# Reading a minibinder interface on mycoredoxin, side chain by side chain

A tryptophan in a loop, just ahead of a cysteine and a proline, is the most distinctive residue of this site. The target is a mycoredoxin from unclassified Caldilineaceae, and the design is a 93-residue helical minibinder. All structures and binding effects here come from computation, not measurement.

Target sequence: MSDQKDSQVVVYSTTWCPDCIMAKKVLDSMKVDYTDINIEQDPDAVETVLSINNGSRSVPTIVFADGSTLTEPSVVVLRNRIEELSLAG

Starting binder: SYSEEILRKAKELLEDLIDRLADNEEAKEVVEEMLEKIEKVENDENKLEVIEVFVELLEYILRKIKEDDLSSAELRKYVNRFIEFIEFYKESS

Predicted structure:
Amino acid sequence: MSDQKDSQVVVYSTTWCPDCIMAKKVLDSMKVDYTDINIEQDPDAVETVLSINNGSRSVPTIVFADGSTLTEPSVVVLRNRIEELSLAG
Amino acid sequence: SYSEEILRKAKELLEDLIDRLADNEEAKEVVEEMLEKIEKVENDENKLEVIEVFVELLEYILRKIKEDDLSSAELRKYVNRFIEFIEFYKESS
Repeated sequence: MSDQKDSQVVVYSTTWCPDCIMAKKVLDSMKVDYTDINIEQDPDAVETVLSINNGSRSVPTIVFADGSTLTEPSVVVLRNRIEELSLAG
Repeated sequence: SYSEEILRKAKELLEDLIDRLADNEEAKEVVEEMLEKIEKVENDENKLEVIEVFVELLEYILRKIKEDDLSSAELRKYVNRFIEFIEFYKESS
């Protein structure tokens, strides 16, 4: 079992990140079940973000259960992915 | 009240930002655009959530300005992202 909740969506974030806040508000509003992982004190989470982003610590990085990811997405891109995967509650 | 505290905080941060942008008319117009979009959010609960995010954004921007670490391109990016965010809340039921 992973160290995270069994959510369909994992959000890698930091504090002091307006894009992270906006992404999570979109997820909350669409009633998506997600796990938020703050990477600032979590070396394993940092390694995951670096792997996804080819060496960049870009946040928010959002991982979906189908294995797809979004990095620093616009609101429109995020909403569209949620709808495509039927994740809205 | 809680709502009054958030609005007061937003006003204080906005006044600080406007003072720092005093001779930049383009930046002032961008700020006015954000305010106009916020005012057009009709649902009170949605408007409050937008204002809460606006406070977080203003704090971030002011921090970056104080650190001399905010380009015009970065400012435009954050503004555009926030405007898209406002539009999302106008479309939500």

The binder's third helix lies against target Trp16, Pro18, Ile21 and Lys25. Its fourth helix covers a largely hydrophobic surface that includes target Met22, Val26, Met30 and Val75, and forms salt bridges to target Asp19 and Arg79. Each trial modifies the running best, initially the starting binder.

## Trial 1: E52Q

Carrying E52Q, the binder is predicted to bind about as well as the running best. Binder Glu52, on helix 3, only grazes target Lys25, and glutamine does the same. The negative charge apparently matters little at such a marginal contact, and the substitution is not kept.

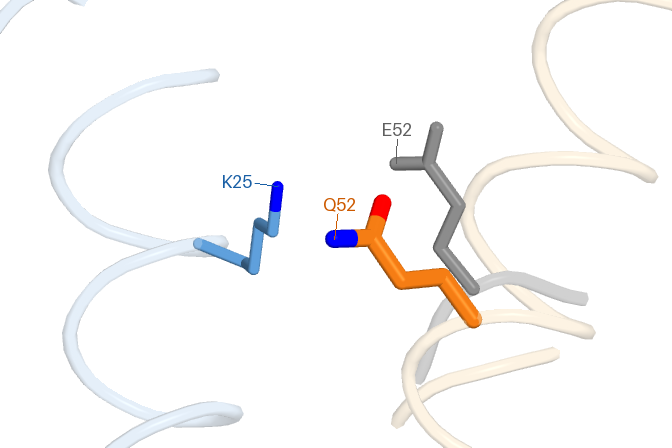
E52Q beside target Lys25, with the old side chain in gray, the new one in orange and the target residue in blue. Only one of the repeated predictions is pictured each time, with dashes for its possible hydrogen bonds; the text goes by what most predictions agree on, which may be fewer bonds.

## Trial 2: F88I

F88I probably leaves the binder holding the target less tightly, according to the prediction. Binder Phe88, on helix 4, rests against target Val26, Ser29, Met30, Val75 and Arg79, whereas isoleucine reaches only the valines. Binder Phe85 also loses target Val26, although binder Arg81 gains packing against target Asp19. A short, branched side chain seems unable to cover the same surface as the ring, so Phe88 stays.

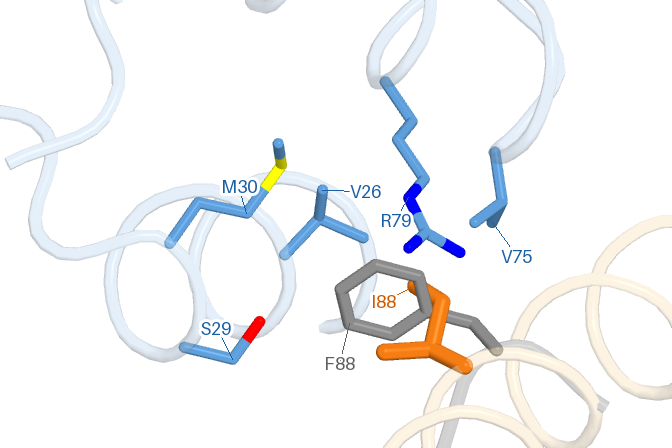
F88I among target Val26, Ser29, Met30, Val75 and Arg79.

## Trial 3: E59Y/E84R

With E59Y/E84R, the complex is expected to form far less readily. Binder Glu59 on helix 3 originally brushes target Trp16, while binder Glu84 on helix 4 leans on target Val75. The variant cannot be placed reliably, so its contacts are unknown. Either the added ring or the charge reversal could be responsible, and both are dropped.

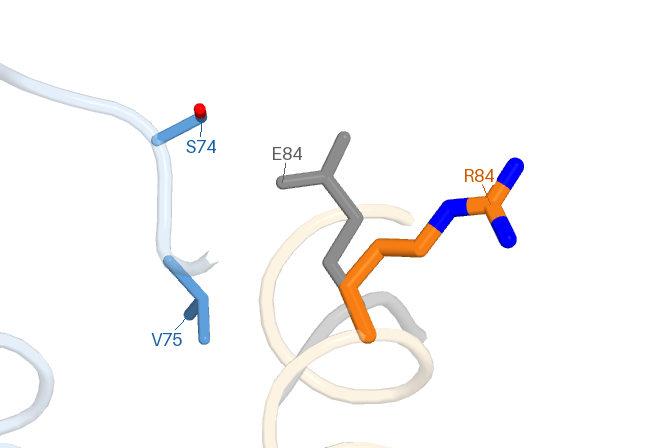
E84R with target Ser74 and Val75.

## Trial 4: L57A

The model says L57A greatly weakens the interface. Binder Leu57, on helix 3, sits against target Pro18, which alanine hardly reaches. Proline's ring offers a nonpolar surface, and trimming the leucine probably leaves a gap over it. Leu57 is retained.

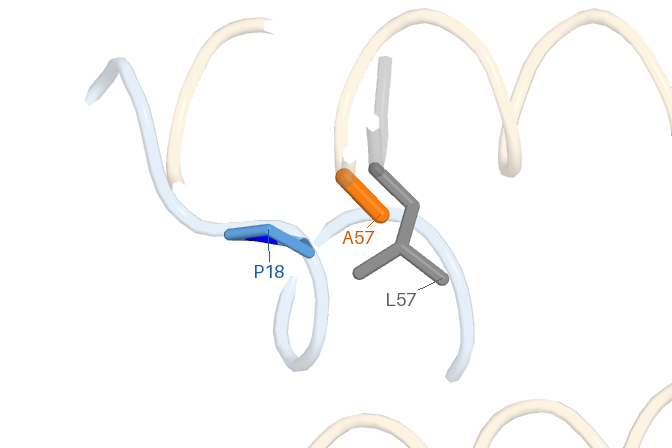
L57A opposite target Pro18.

## Trial 5: E56D/L57H/Y60R

Grafting E56D/L57H/Y60R onto the running best sharply loosens its predicted grip. On binder helix 3, Glu56 originally meets target Ile21, Leu57 meets target Pro18, and Tyr60 spans target Trp16 and Pro18. No dependable arrangement emerges for the variant. Shorter or more polar side chains plausibly suit this nonpolar patch poorly, though their effects cannot be separated. None is kept.

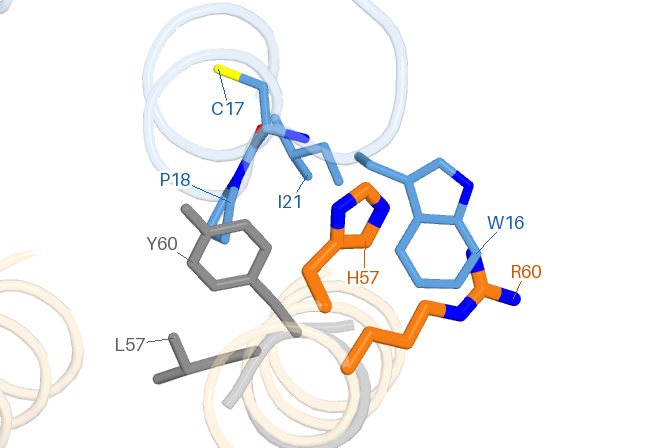
L57H and Y60R laid onto the earlier design's pose, with target Trp16, Cys17, Pro18 and Ile21.

## Trial 6: E56F/F85Q/E91W

Against the target, the E56F/F85Q/E91W variant is computed to perform far worse than the running best. Beforehand, binder Glu56 touches target Ile21; on helix 4, binder Phe85 covers target Met22, Lys25 and Val26, and binder Glu91 pairs with target Arg79. The variant's position on the target is uncertain. Giving up a central aromatic ring and a salt bridge could both hurt, as could the extra bulk, and the set is discarded.

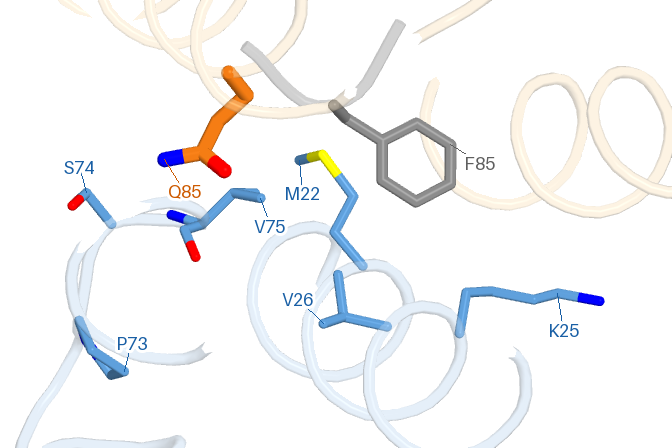
F85Q laid onto the earlier design's pose, with target residues including Met22, Lys25, Val26 and Val75.

## Trial 7: F88M

Carrying F88M, the binder is predicted to bind far worse than the running best. Methionine keeps contact with target Val26, Val75 and Arg79 but loses Ser29 and Met30. A flexible chain seems a poor replacement for a flat, rigid ring, so binder Phe88 remains. The contacts do not explain why methionine fares worse than isoleucine.

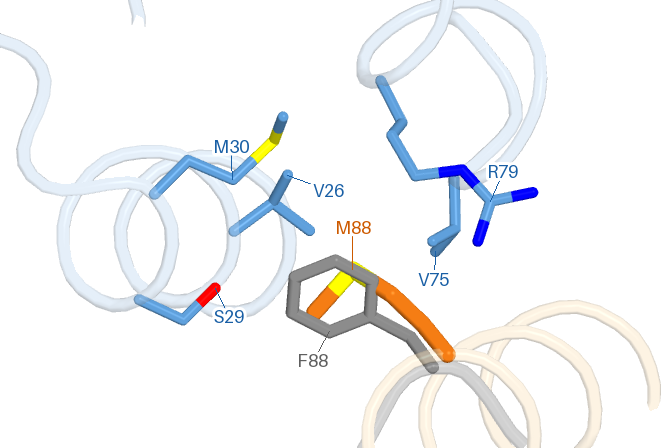
F88M among target Val26, Ser29, Met30, Val75 and Arg79.

## Trial 8: E52D/V53L/E84Q

E52D/V53L/E84Q is expected to leave the binder attached much less tightly. In the running best, binder Glu52 skims target Lys25, its helix 3 neighbour Val53 presses on that lysine, and binder Glu84 meets target Val75. These substitutions look conservative, yet together they yield no trustworthy model of the complex. The cause is unresolved, and none goes forward.

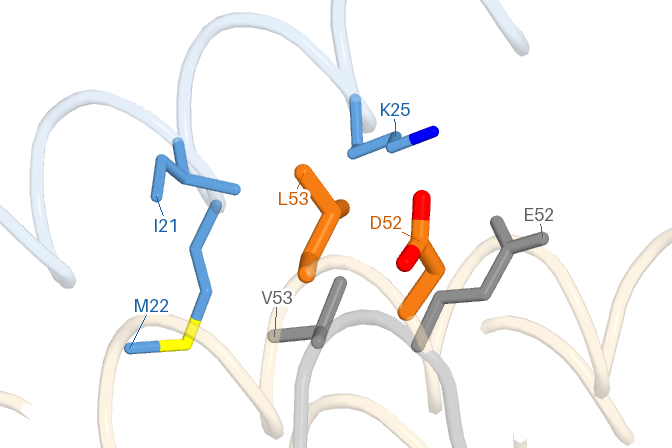
V53L and E52D laid onto the earlier design's pose, with target Ile21, Met22 and Lys25.

## Trial 9: R63H

After R63H, the complex is predicted to form about as readily as before. Binder Arg63, on helix 3, lies against target Trp16, and histidine preserves that contact. Both have flat groups that can rest on an indole ring, which may explain the tolerance. With no clear gain, Arg63 stays.

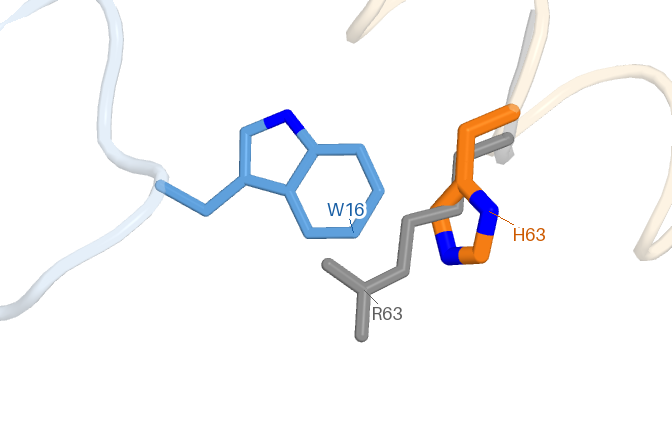
R63H next to target Trp16.

## Trial 10: E59F/Y78N/R81V

The model has E59F/Y78N/R81V weakening the interface severely. Binder Glu59 and Tyr78 start with only glancing contacts, to target Trp16 and Asp19 respectively. Binder Arg81, a turn beyond Tyr78 on helix 4, forms a salt bridge with target Asp19, lies against Met22 and hydrogen-bonds to the backbone of Glu72. Valine's side chain cannot make those polar interactions, but without a reliable placement of the variant, that is only one possible cause. The set is rejected.

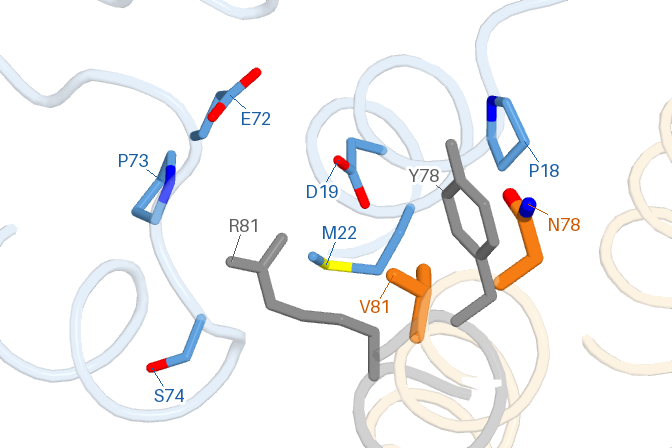
R81V and Y78N with target residues including Asp19, Met22 and Glu72.

## Trial 11: A22G/R81N/S93Q

Adding A22G/R81N/S93Q to the running best greatly improves its predicted grip. Binder positions 22 and 93 lie in loops and make no lasting target contact before or after. At binder position 81, asparagine trades arginine's salt bridge to target Asp19 for a hydrogen bond, touches target Ser74, and bonds to the backbone of target Val75 instead of Glu72.

Nearby, binder Lys77 gains a salt bridge with target Glu72, and binder Glu84 gains hydrogen bonds to target Ser74 and the backbone of Val76. A compact polar residue may let helix 4 settle into this network, although the loop substitutions could also contribute. All three enter the new running best.

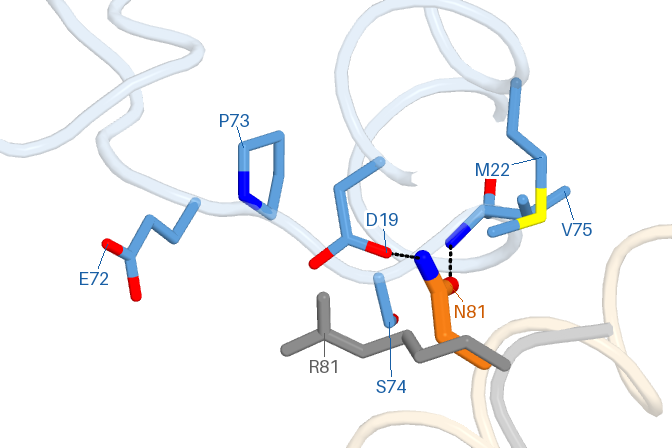
R81N with target Asp19, Met22, Glu72, Pro73, Ser74 and Val75.

## Trial 12: E49G

The E49G variant performs roughly on par with the running best in the prediction. Binder Glu49, on helix 3, forms a salt bridge with target Lys25, and glycine has no persistent contact. The ion pair may be worth little because water competes for both charges. Glu49 nevertheless stays, since the substitution brings no clear gain.

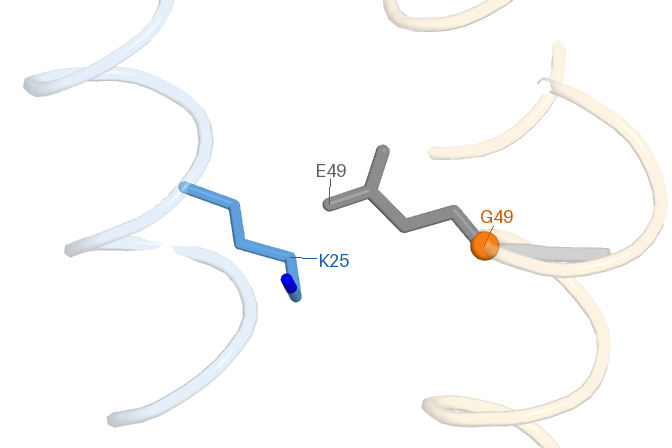
E49G near target Lys25.

## Trial 13: Y78H

Carrying Y78H, the binder is predicted to bind better than the running best. Binder Tyr78 by now rests against target Asp19, and histidine turns that contact into a hydrogen bond. A smaller ring with a suitably placed donor probably serves the carboxylate better than simple packing does. His78 is carried forward.

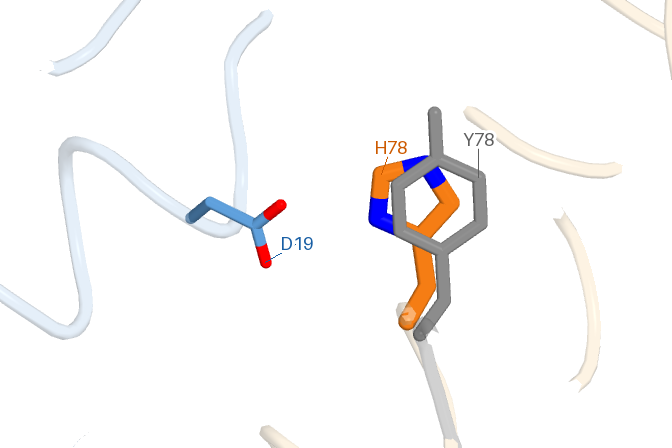
Y78H beside target Asp19.

## Trial 14: Y89R/S92A

Y89R/S92A probably leaves the binder holding the target more tightly, going by the model. Near the end of helix 4, binder Tyr89 has no stable target contact, whereas arginine hydrogen-bonds to target Ser29. Binder position 92 only grazes that serine, before and after. The long reach of arginine's donor group is a plausible explanation, but neither substitution is tested alone. Both join the running best.

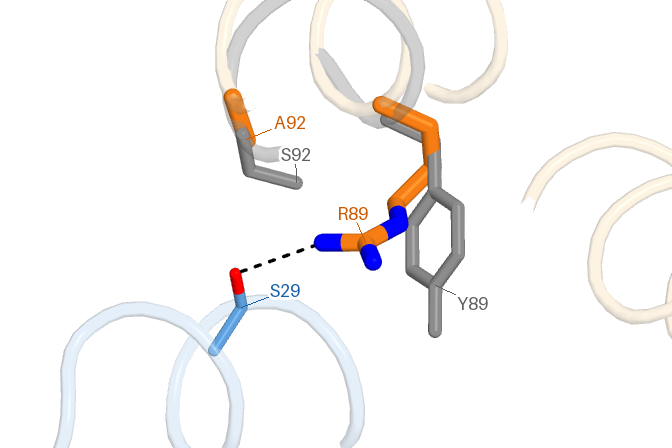
Y89R and S92A around target Ser29.

## Trial 15: F88P/E91D

With F88P/E91D, the modelled complex forms far less readily. The broad packing of binder Phe88 shrinks to a faint touch on target Arg79, and the shorter binder Asp91 loses the salt bridge to that arginine. Binder Glu84 also stops packing against target Val75, and binder Arg89 loses its bond to target Ser29. Proline may distort helix 4 as well as vacating the patch. Neither substitution is kept.

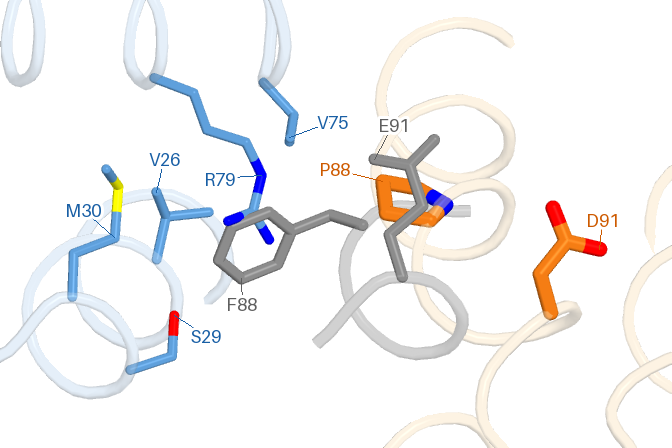
F88P and E91D with target Val26, Ser29, Met30, Val75 and Arg79.

## Trial 16: E56Y/Y60I/R89Y

The model says E56Y/Y60I/R89Y makes the interface much weaker. Binder Tyr56 keeps glutamate's contact with target Ile21, adds Pro18 and bonds to the backbone of Trp16. Binder Ile60 touches target Trp16, Cys17 and Pro18, where tyrosine in the running best meets only Pro18. Restoring binder Tyr89 sacrifices the hydrogen bond to target Ser29, leaving light contact with it and target Lys25.

Elsewhere, target Lys25 gains a salt bridge with binder Glu52 but loses packing from binder Glu49, and binder Phe85 regains target Val26. The lost Ser29 bond may matter, but with so much gained, the contacts do not explain the size of the drop. The running best is unchanged.

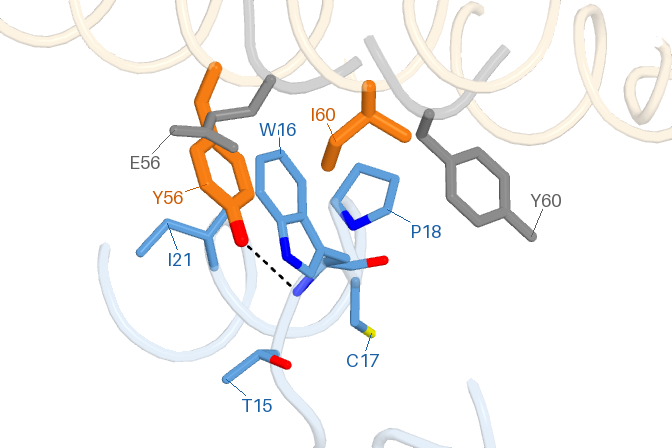
E56Y and Y60I with target Thr15, Trp16, Cys17, Pro18 and Ile21.

## Trial 17: E49D/E84Y/F88V

Grafting E49D/E84Y/F88V onto the running best greatly loosens its computed grip. Binder Asp49 preserves the packing and salt bridge with target Lys25. Binder Tyr84 merely leans on target Val76, giving up glutamate's hydrogen bonds to target Ser74 and the backbone of Val75 and Val76. Binder Val88 scarcely reaches target Val75 and Arg79.

Binder Asn81, Phe85 and Arg89 also lose their contacts with target Met22, Val75 and Ser29, respectively. The damage therefore seems concentrated along helix 4, and the set is dropped.

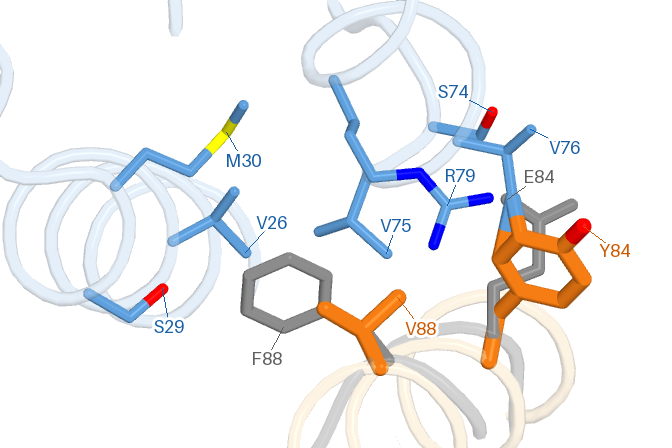
F88V and E84Y with target residues including Val26, Met30, Ser74, Val75, Val76 and Arg79.

## What this target wants from a binder

The best design overall comes from trial 14 and carries A22G/Y78H/R81N/Y89R/S92A/S93Q. It is predicted to bind far better than the starting binder, with a confidently modelled interface.

Final binder: SYSEEILRKAKELLEDLIDRLGDNEEAKEVVEEMLEKIEKVENDENKLEVIEVFVELLEYILRKIKEDDLSSAELRKHVNNFIEFIEFRKEAQ

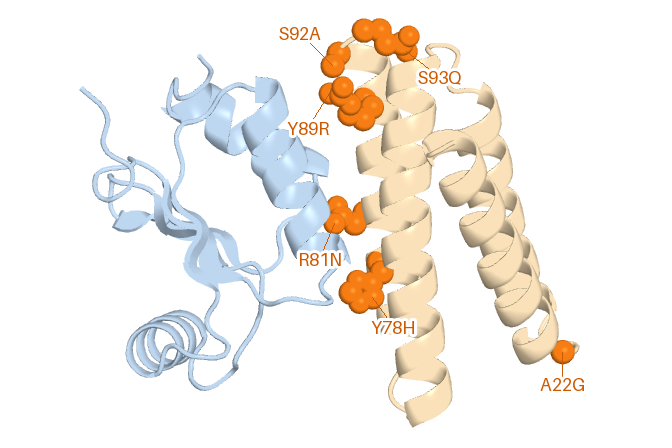
The whole final complex, with the target in pale blue, the binder in pale orange and side chains that differ from the start as orange spheres.

The predictions favor substantial hydrophobic side chains at two binder positions: leucine at 57, over target Pro18, and phenylalanine at 88, across target Val26, Met30 and Val75. Single substitutions support both. Binder Val53, Phe82 and Phe85 cover target Met22 between them, though their individual contributions are untested.

Around that core, the predictions favor hydrogen bonding. Binder His78 facing target Asp19 is the clearest case. Support from combined substitutions points to a compact amide at binder position 81, a glutamate at 84 facing target Ser74 and the adjoining backbone, and an arginine at 89 reaching target Ser29.

The binder's edges look more forgiving, with E49G, E52Q and R63H each making little predicted difference. The predictions disfavor shrinking binder Leu57, replacing the ring of binder Phe88 with an aliphatic side chain, and the combinations that disturb binder Glu56, Tyr60, Glu84 or Glu91, even when new contacts appear in exchange.